Researcher: The site on this HEAT repeat domain-containing protein from a Cloacimonadota bacterium is mostly helical, with aromatic and aliphatic side chains lying among acids and bases. How does a nanobody cover the greasy patches while also satisfying the charges?

The target is: MKKDIKEEFIHLSLRYIDGIKNGPLSRSNAACKKLRQICKVKCESDDKGHKFFSELIAHDEPAVRLWAATFLYLSDPIAATAEFQALEKLRVSHVSAFAFGSLLDIKNGNYKIIFD

The starting nanobody, numbered sequentially like the target, is: QVQLQESGGGLVQAGGSLRLSCAASGTTFSNYFYGWYRQAPGKQREWVAGISSGGDTKYADFVKGRFTISRDNAKNTVFLQMNSLKPEDTAVYYCNRNPGSQMPFLGPWGKGTQVTVSS

A model of the two together, with the target as the first chain:
Amino acid sequence: MKKDIKEEFIHLSLRYIDGIKNGPLSRSNAACKKLRQICKVKCESDDKGHKFFSELIAHDEPAVRLWAATFLYLSDPIAATAEFQALEKLRVSHVSAFAFGSLLDIKNGNYKIIFD
Amino acid sequence: QVQLQESGGGLVQAGGSLRLSCAASGTTFSNYFYGWYRQAPGKQREWVAGISSGGDTKYADFVKGRFTISRDNAKNTVFLQMNSLKPEDTAVYYCNRNPGSQMPFLGPWGKGTQVTVSS
């Protein structure tokens, strides 16, 4: 039973990583589509999703923190960058590699959030 | 969106070398990060190595200097040079995009290329 959007975000972040690890990849892509819809709505809100994503970067699951940090960057790039650095340092498969990619985009001035 | 085709796998003795290739089509290659992944029977797919659009590289800890990822943007191709191969490197190897700041949709995995390392 769906309770709130924060719980849905958490569930979808875990499904995204699970599809990459265990298949099928269609599971990951379906989760990605829904996550990007949630993130678009939050990023378009008055605080650009700051409260929503800041609460989620405190989550225990690295995949949840990765998704939250990716979109927190719009409102709080310092906190998002710090979380990407923490995620890279964990050396967990997939999530740490994704965080590395985001840190390189930040370093090179190429970090952009695109909803399409 | 992007179509990826892996090649270069085969059967090799322990200590040997192989060079894998990943040809990308259907999109602008030079703007994306790419990675190699592998999946052995009964195991989860795991990330092996990644390369940024600018050529920065990162490797999973188990690589221990044995593999080198590279790219040729003129040929829309990513490579994985694998040296000092061990039986535990036996797996199907896949390439795919490495997400960066965009958290992109992942294209379907290709068929991959089988690497088999005999003792």
């Amino acid at each position: 039973m769906k309770k709130d959007i924060k719980e849905e975000f958490i569930h979808l972040s875990l499904r995204y990583i699970d599809g990459i690890k265990n298949g099928p990849l269609s599971r990951s892509n379906a989760a990605c589509k829904k996550l990007r819809q949630i993130c678009k709505v939050k990023c378009e809100s008055d605080d650009k999703g700051h409260k929503f994503f800041s609460e989620l970067i405190a989550h225990d699951e690295p995949a949840v923190r990765l998704w939250a940090a990716t979109f927190l960057y719009l409102s709080d790039p310092i906190a998002a960058t710090a979380e990407f650095q923490a995620l890279e340092k964990l050396r967990v498969s997939h999530v740490s590699a994704f965080a590395f990619g985001s840190l390189l985009d930040i370093k090179n001035g190429n970090y952009k959030i695109i909803f399409d | 969106q992007v179509q990826l085709q892996e090649s270069g796998g085969g059967l090799v003795q322990a200590g040997g070398s192989l060079r894998l290739s990943c040809a990308a089509s259907g999109t602008t290659f030079s703007n994306y990060f790419y990675g190699w992944y592998r999946q052995a029977p009964g195991k989860q797919r795991e990330w092996v190595a990644g390369i940024s659009s600018g050529g920065d590289t990162k490797y999973a800890d188990f690589v221990k200097g044995r593999f080198t990822i590279s790219r040729d943007n003129a040929k829309n191709t990513v490579f994985l040079q694998m040296n000092s191969l061990k039986p535990e490197d036996t797996a199907v190897y896949y390439c795919n995009r490495n997400p960066g700041s965009q958290m992109p949709f992942l294209g379907p995995w290709g068929k991959g290329t089988q690497v088999t390392v005999s003792s």

Modeller: All structures and binding changes here are computed predictions, unconfirmed by measurement. At the start, the binder's CDR3 stretches from target D105 past W67 and R36 to L25, while framework residues meet target K21, R91 and H94. Each step is compared with the parent sequence, the best design so far.

Researcher: What does F33Y+S101G do?

Modeller: It is predicted to be very damaging. Binder F33, in CDR1, lies against target G101, L104 and D105; tyrosine touches F100 and G101 instead. In CDR3, glycine gives up the serine's hydrogen bonds to target D105 and bonds through its backbone to Y111. Both changes withdraw from D105, which may explain the loss, though their shares cannot be separated.

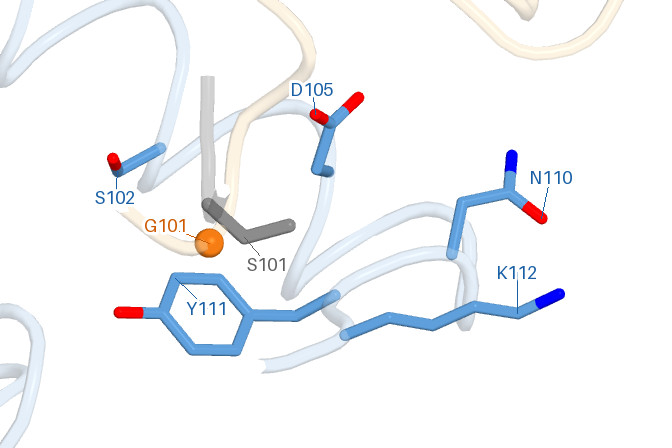
Binder S101G near target S102, D105 and Y111, with the old side chain gray, the new one orange and target residues blue. In every panel, a dashed line is a polar contact in that particular model; the text counts only contacts that most of the models share.

Researcher: What about G100Y+P108V, both in CDR3?

Modeller: Predicted affinity is far lower. Binder G100 only grazes target G101, S102 and D105, and binder P108 grazes L25. The variant has no reliable pose, so its contacts are unknown. Tyrosine may be too large for the space, or losing proline may loosen the loop.

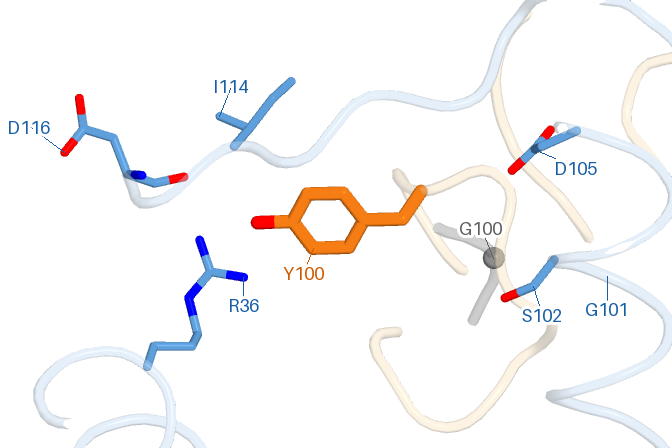
G100Y laid onto the parent's pose, near target G101, S102 and D105.

Researcher: And K58S alone, in CDR2?

Modeller: It is predicted to bind more weakly. The lysine packs against target E88 and F100 and forms a salt bridge with E88. Serine keeps only the F100 contact, and binder Q102 loses its backbone bond to target R36. The salt bridge seems worth more than any repulsion between lysine and nearby target R91.

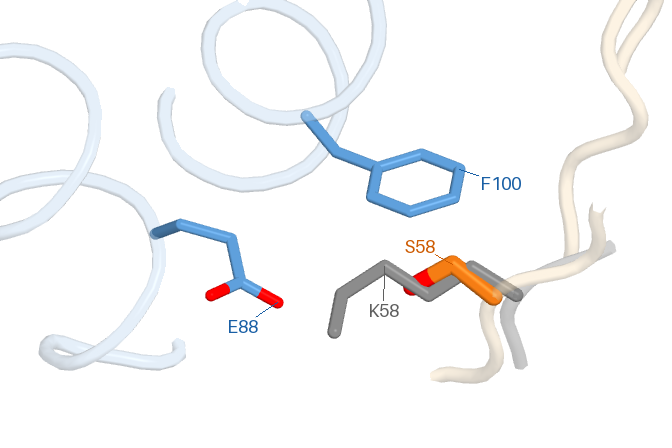
K58S beside target E88 and F100.

Researcher: How does F33T+M103T fare?

Modeller: Predicted affinity drops sharply. Binder M103, in CDR3, reaches target Y16, L66, W67 and T70, while F33 covers the helix carrying D105. Neither threonine makes steady contact, the pose shifts, and binder Q102 leaves target R36 and I114. Short, branched side chains probably cannot span these gaps.

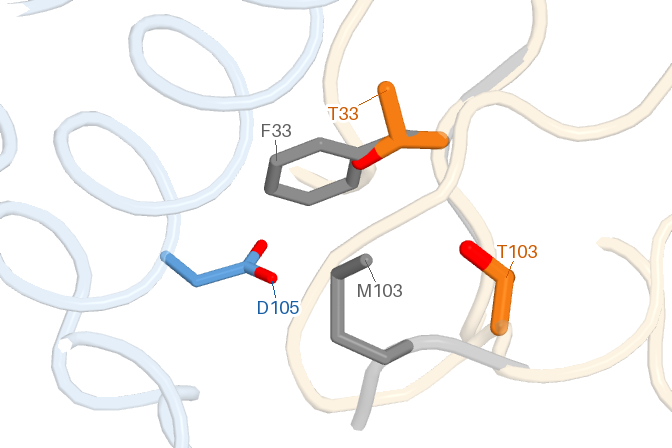
M103T and F33T with target D105, the old binder laid onto the new pose.

Researcher: What happens with S101W+G107S in CDR3?

Modeller: The pair is predicted to be damaging. Tryptophan packs against target G101, L104 and D105 in a different pose, keeping a backbone bond to D105 but losing the one from serine's hydroxyl. Binder position 107 loses its faint touch on target L25. The added bulk may not repay the lost polar contact.

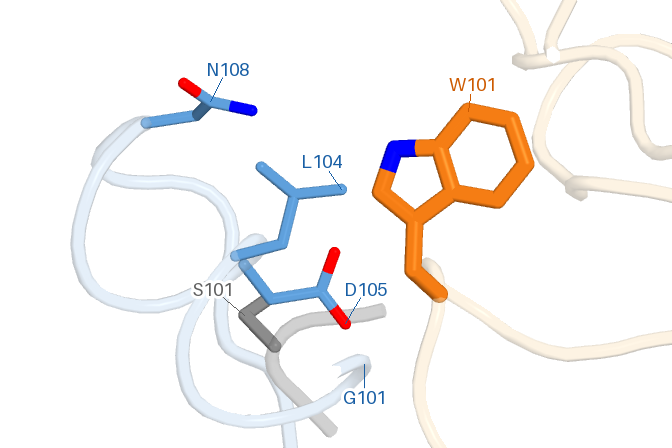
S101W near target G101, L104 and D105, the old binder laid onto the new pose.

Researcher: And K58Y+N96Q?

Modeller: This variant is predicted to bind much more weakly, and no dependable pose emerges. Tyrosine cannot replace the lysine's salt bridge with target E88. Binder N96, early in CDR3, only brushes target L25, and what the longer glutamine does is unclear.

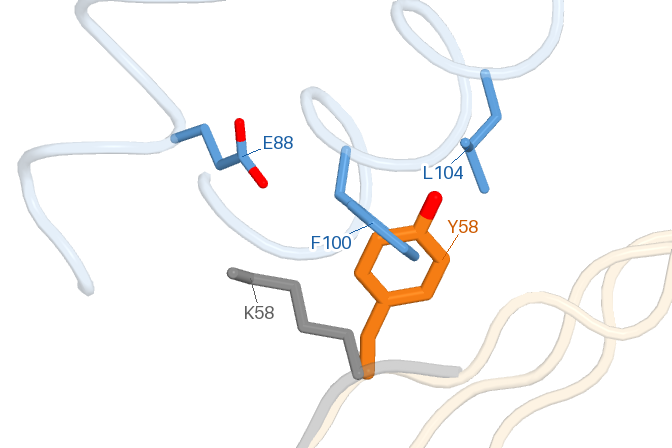
K58Y laid onto the parent's pose, near target E88, F100 and L104.

Researcher: What comes of Y34W+N98D?

Modeller: Predicted affinity is much lower. Binder position 34, in CDR1, makes no steady target contact with either ring. In CDR3, aspartate loses the asparagine's light touch on target A97, and framework W47 loses its backbone bond to target S93. These small differences do not readily explain so large a drop.

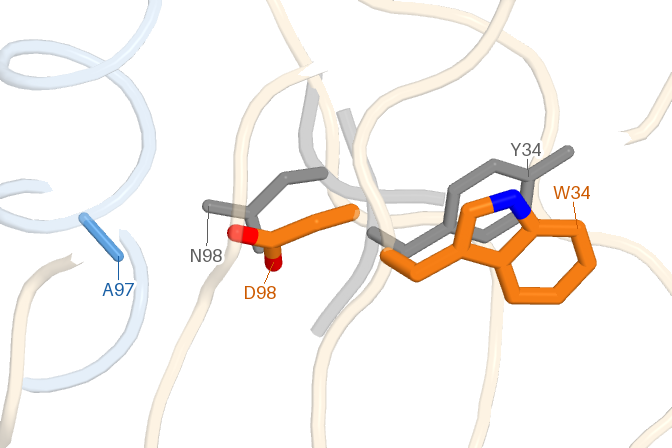
N98D and Y34W, with target A97.

Researcher: How about S52A in CDR2?

Modeller: It is predicted to be damaging. Serine and alanine both just skim target L104, so the contacts offer no explanation.

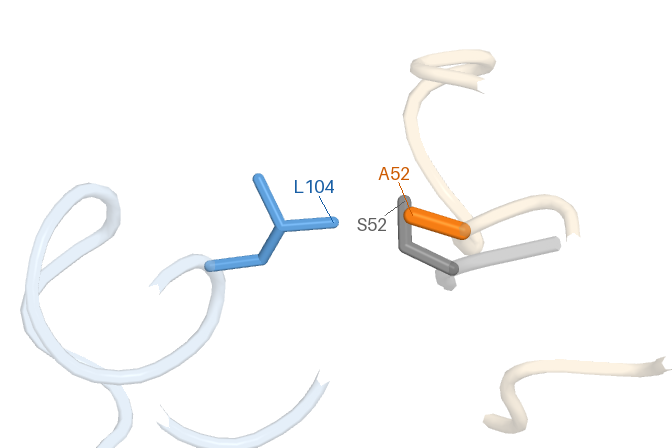
S52A beside target L104.

Researcher: What does G100S+P104L do in CDR3?

Modeller: It is predicted to be advantageous and becomes the parent sequence. Where glycine barely reaches, serine packs against target G101 and hydrogen bonds to D105. Leucine packs against target W67 and, having the backbone NH that proline lacks, can bond to Y16. Binder N98, S101 and Q102 gain bonds to target A97, S102 and N110, respectively, although M103 leaves Y16 and L66 and Q102 loses its R36 bond. The loop appears better seated, with the credit belonging to the pair.

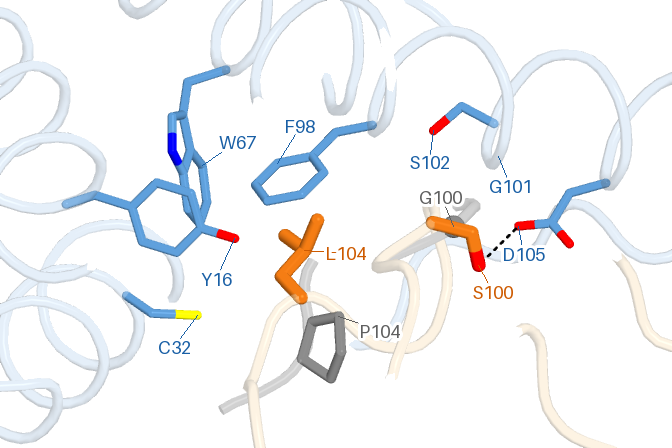
P104L and G100S among target Y16, W67, G101 and D105.

Researcher: And S100G+L104G on that parent?

Modeller: Predicted affinity is lower. Glycine at binder 104 keeps the backbone bond to target Y16 but not the W67 packing, and glycine at 100 loses the D105 bond. Binder M103 returns to target Y16 and L66, while the new bonds from N98, S101 and Q102 disappear. The Y16 bond alone is apparently insufficient.

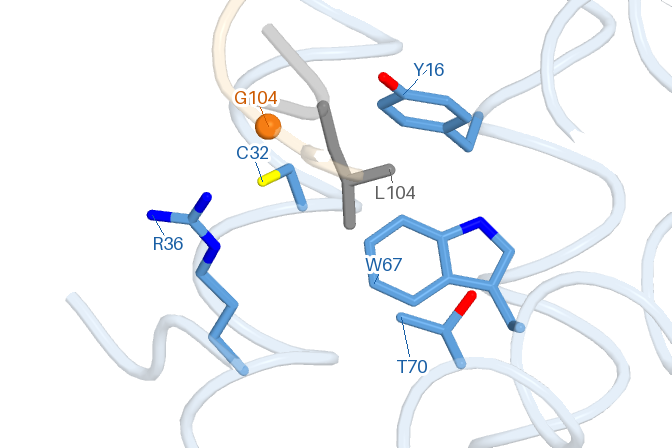
L104G near target Y16, C32, R36 and W67.

Researcher: What about S101W+L106E?

Modeller: It is predicted to be severely damaging, with no trustworthy pose. In the parent, binder S101 bonds to target S102 and D105, and L106, also in CDR3, rests on target I20 and L25. Replacing a hydroxyl with a large ring and putting an acid against hydrocarbon are both plausible causes.

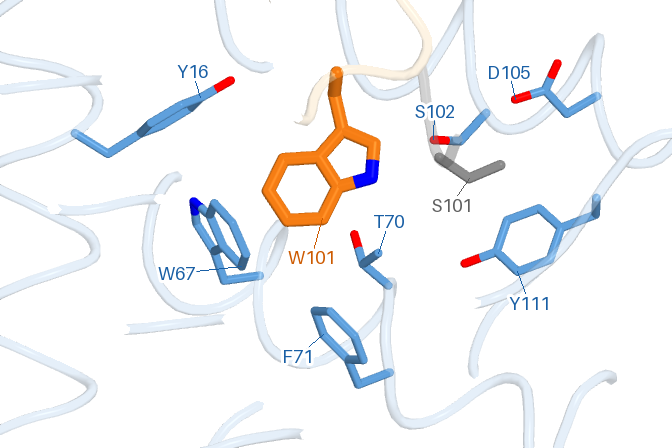
S101W laid onto the parent's pose, near target W67, S102, D105 and Y111.

Researcher: How does D56E in CDR2 fare?

Modeller: It is predicted to bind more tightly and is carried forward. Both acids pack against target L104, so the contacts do not explain the gain. The extra methylene might bring the charge nearer to target K107.

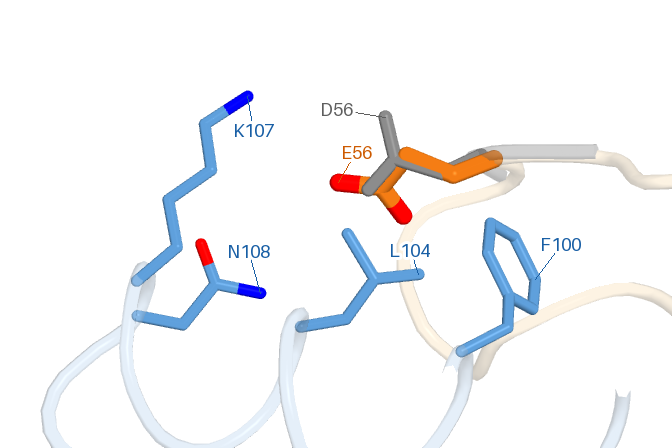
D56E near target F100, L104, K107 and N108.

Researcher: And N98D+S101E?

Modeller: Predicted affinity falls steeply, and the pose is unresolved. Binder N98 bonds to the backbone of target A97, probably as a donor, a role aspartate's side chain cannot fill. Glutamate replaces the serine that bonds to target D105, where it may meet repulsion.

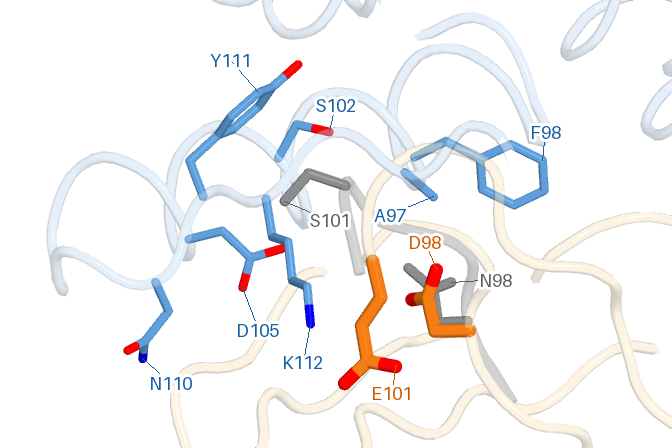
S101E and N98D laid onto the parent's pose, near target A97, S102 and D105.

Researcher: What follows from K58Y+L104Y?

Modeller: The variant is predicted to bind far more weakly. At binder 104, where leucine meets target R36 and W67, tyrosine packs against Y16, L66, W67 and T70 and hydrogen bonds to T70. But binder Y58 loses target E88, and framework R45 and W47 lose backbone bonds to target K21 and S93. A well-filled pocket need not offset losses elsewhere, and the change at 104 cannot be judged separately.

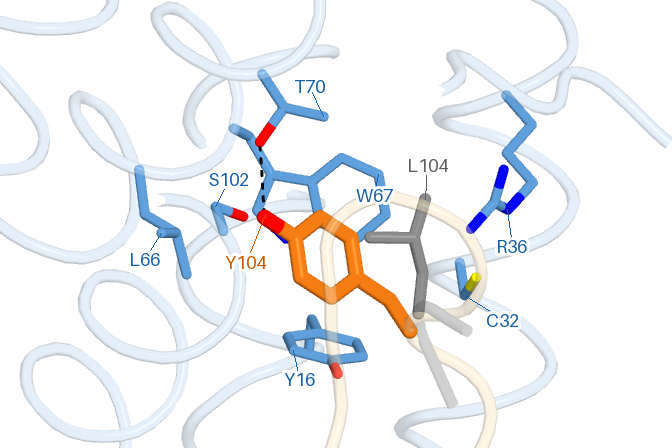
L104Y among target Y16, L66, W67 and T70.

Researcher: How about S52G+F105E?

Modeller: Predicted affinity is higher, making this the parent sequence. In CDR3, glutamate keeps the phenylalanine's packing against target N29 and C32 and adds a salt bridge with R36. Binder G52 lightly touches target F100 as well as L104, and E56 gains packing on F100. The charge pairing is an appealing explanation, but neither change appears alone.

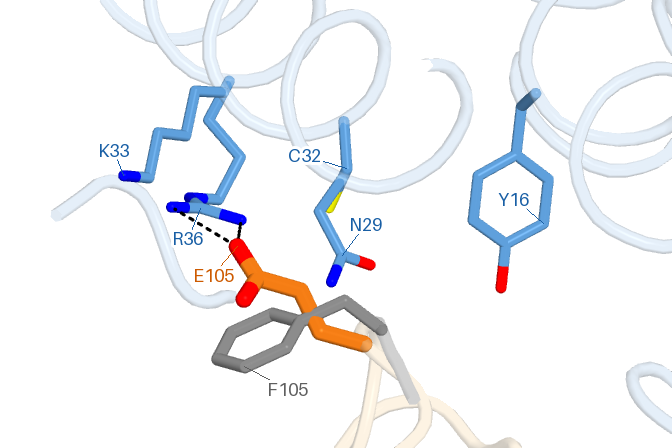
F105E near target N29, C32, K33 and R36.

Researcher: What does F33W+S100G do?

Modeller: It is predicted to be highly damaging. Tryptophan, like the earlier tyrosine, trades target L104 and D105 for F100, and glycine drops serine's bond to D105. Binder E56 gains a bond to target N108 but loses F100 and the salt bridge with K107 that it has in the parent, while binder N98 lets go of target A97. The larger ring may disturb its neighbours, though S100G could also contribute.

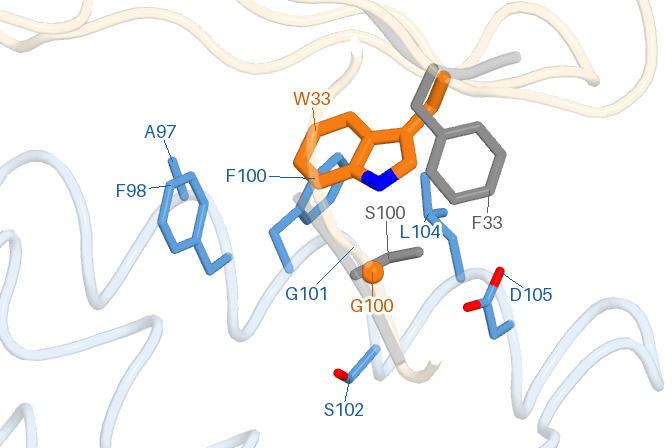
F33W and S100G near target F100, G101, L104 and D105.

Researcher: Which design is best overall?

Modeller: The one carrying S52G+D56E+G100S+P104L+F105E, which has a confidently modelled interface and is predicted to bind much more tightly than the start.

Its sequence is: QVQLQESGGGLVQAGGSLRLSCAASGTTFSNYFYGWYRQAPGKQREWVAGIGSGGETKYADFVKGRFTISRDNAKNTVFLQMNSLKPEDTAVYYCNRNPSSQMLELGPWGKGTQVTVSS

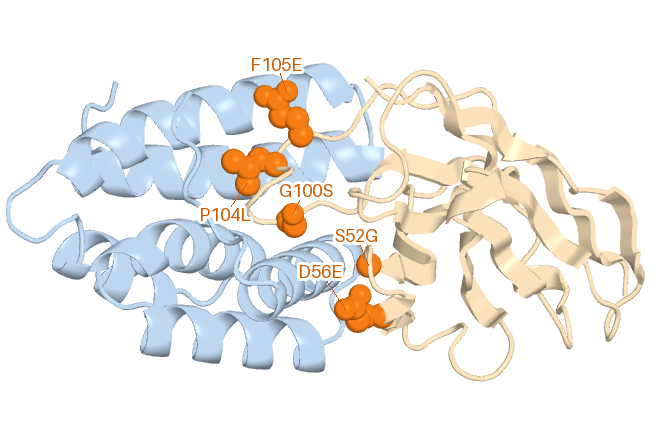
The final complex, target pale blue and binder pale orange, with side chains that differ from the start as orange spheres.

Researcher: So what does this target want from a binder?

Modeller: The predictions favor small hydrogen-bonding side chains around target D105, supplied by binder S100 and S101 with help from Q102, and a neutral amide at binder 98 facing target A97. They favor hydrophobic contacts from binder F33 on target G101 and L104, from binder L104 on target W67, and from binder L106 on target I20 and L25. Complementary charges complete the interface: binder K58 with target E88, E56 with K107, E105 with R36, and D61 with R91. Framework R45 and W47 add backbone bonds to target K21 and S93.

The predictions disfavor losing the lysine at binder 58 or putting alanine at 52, each damaging on its own. With less certainty, because these changes come in pairs, they argue against replacing binder F33, putting large rings at 100 or 101, stripping 100, 101 or 104 to glycine, and placing acids at 98, 101 or 106.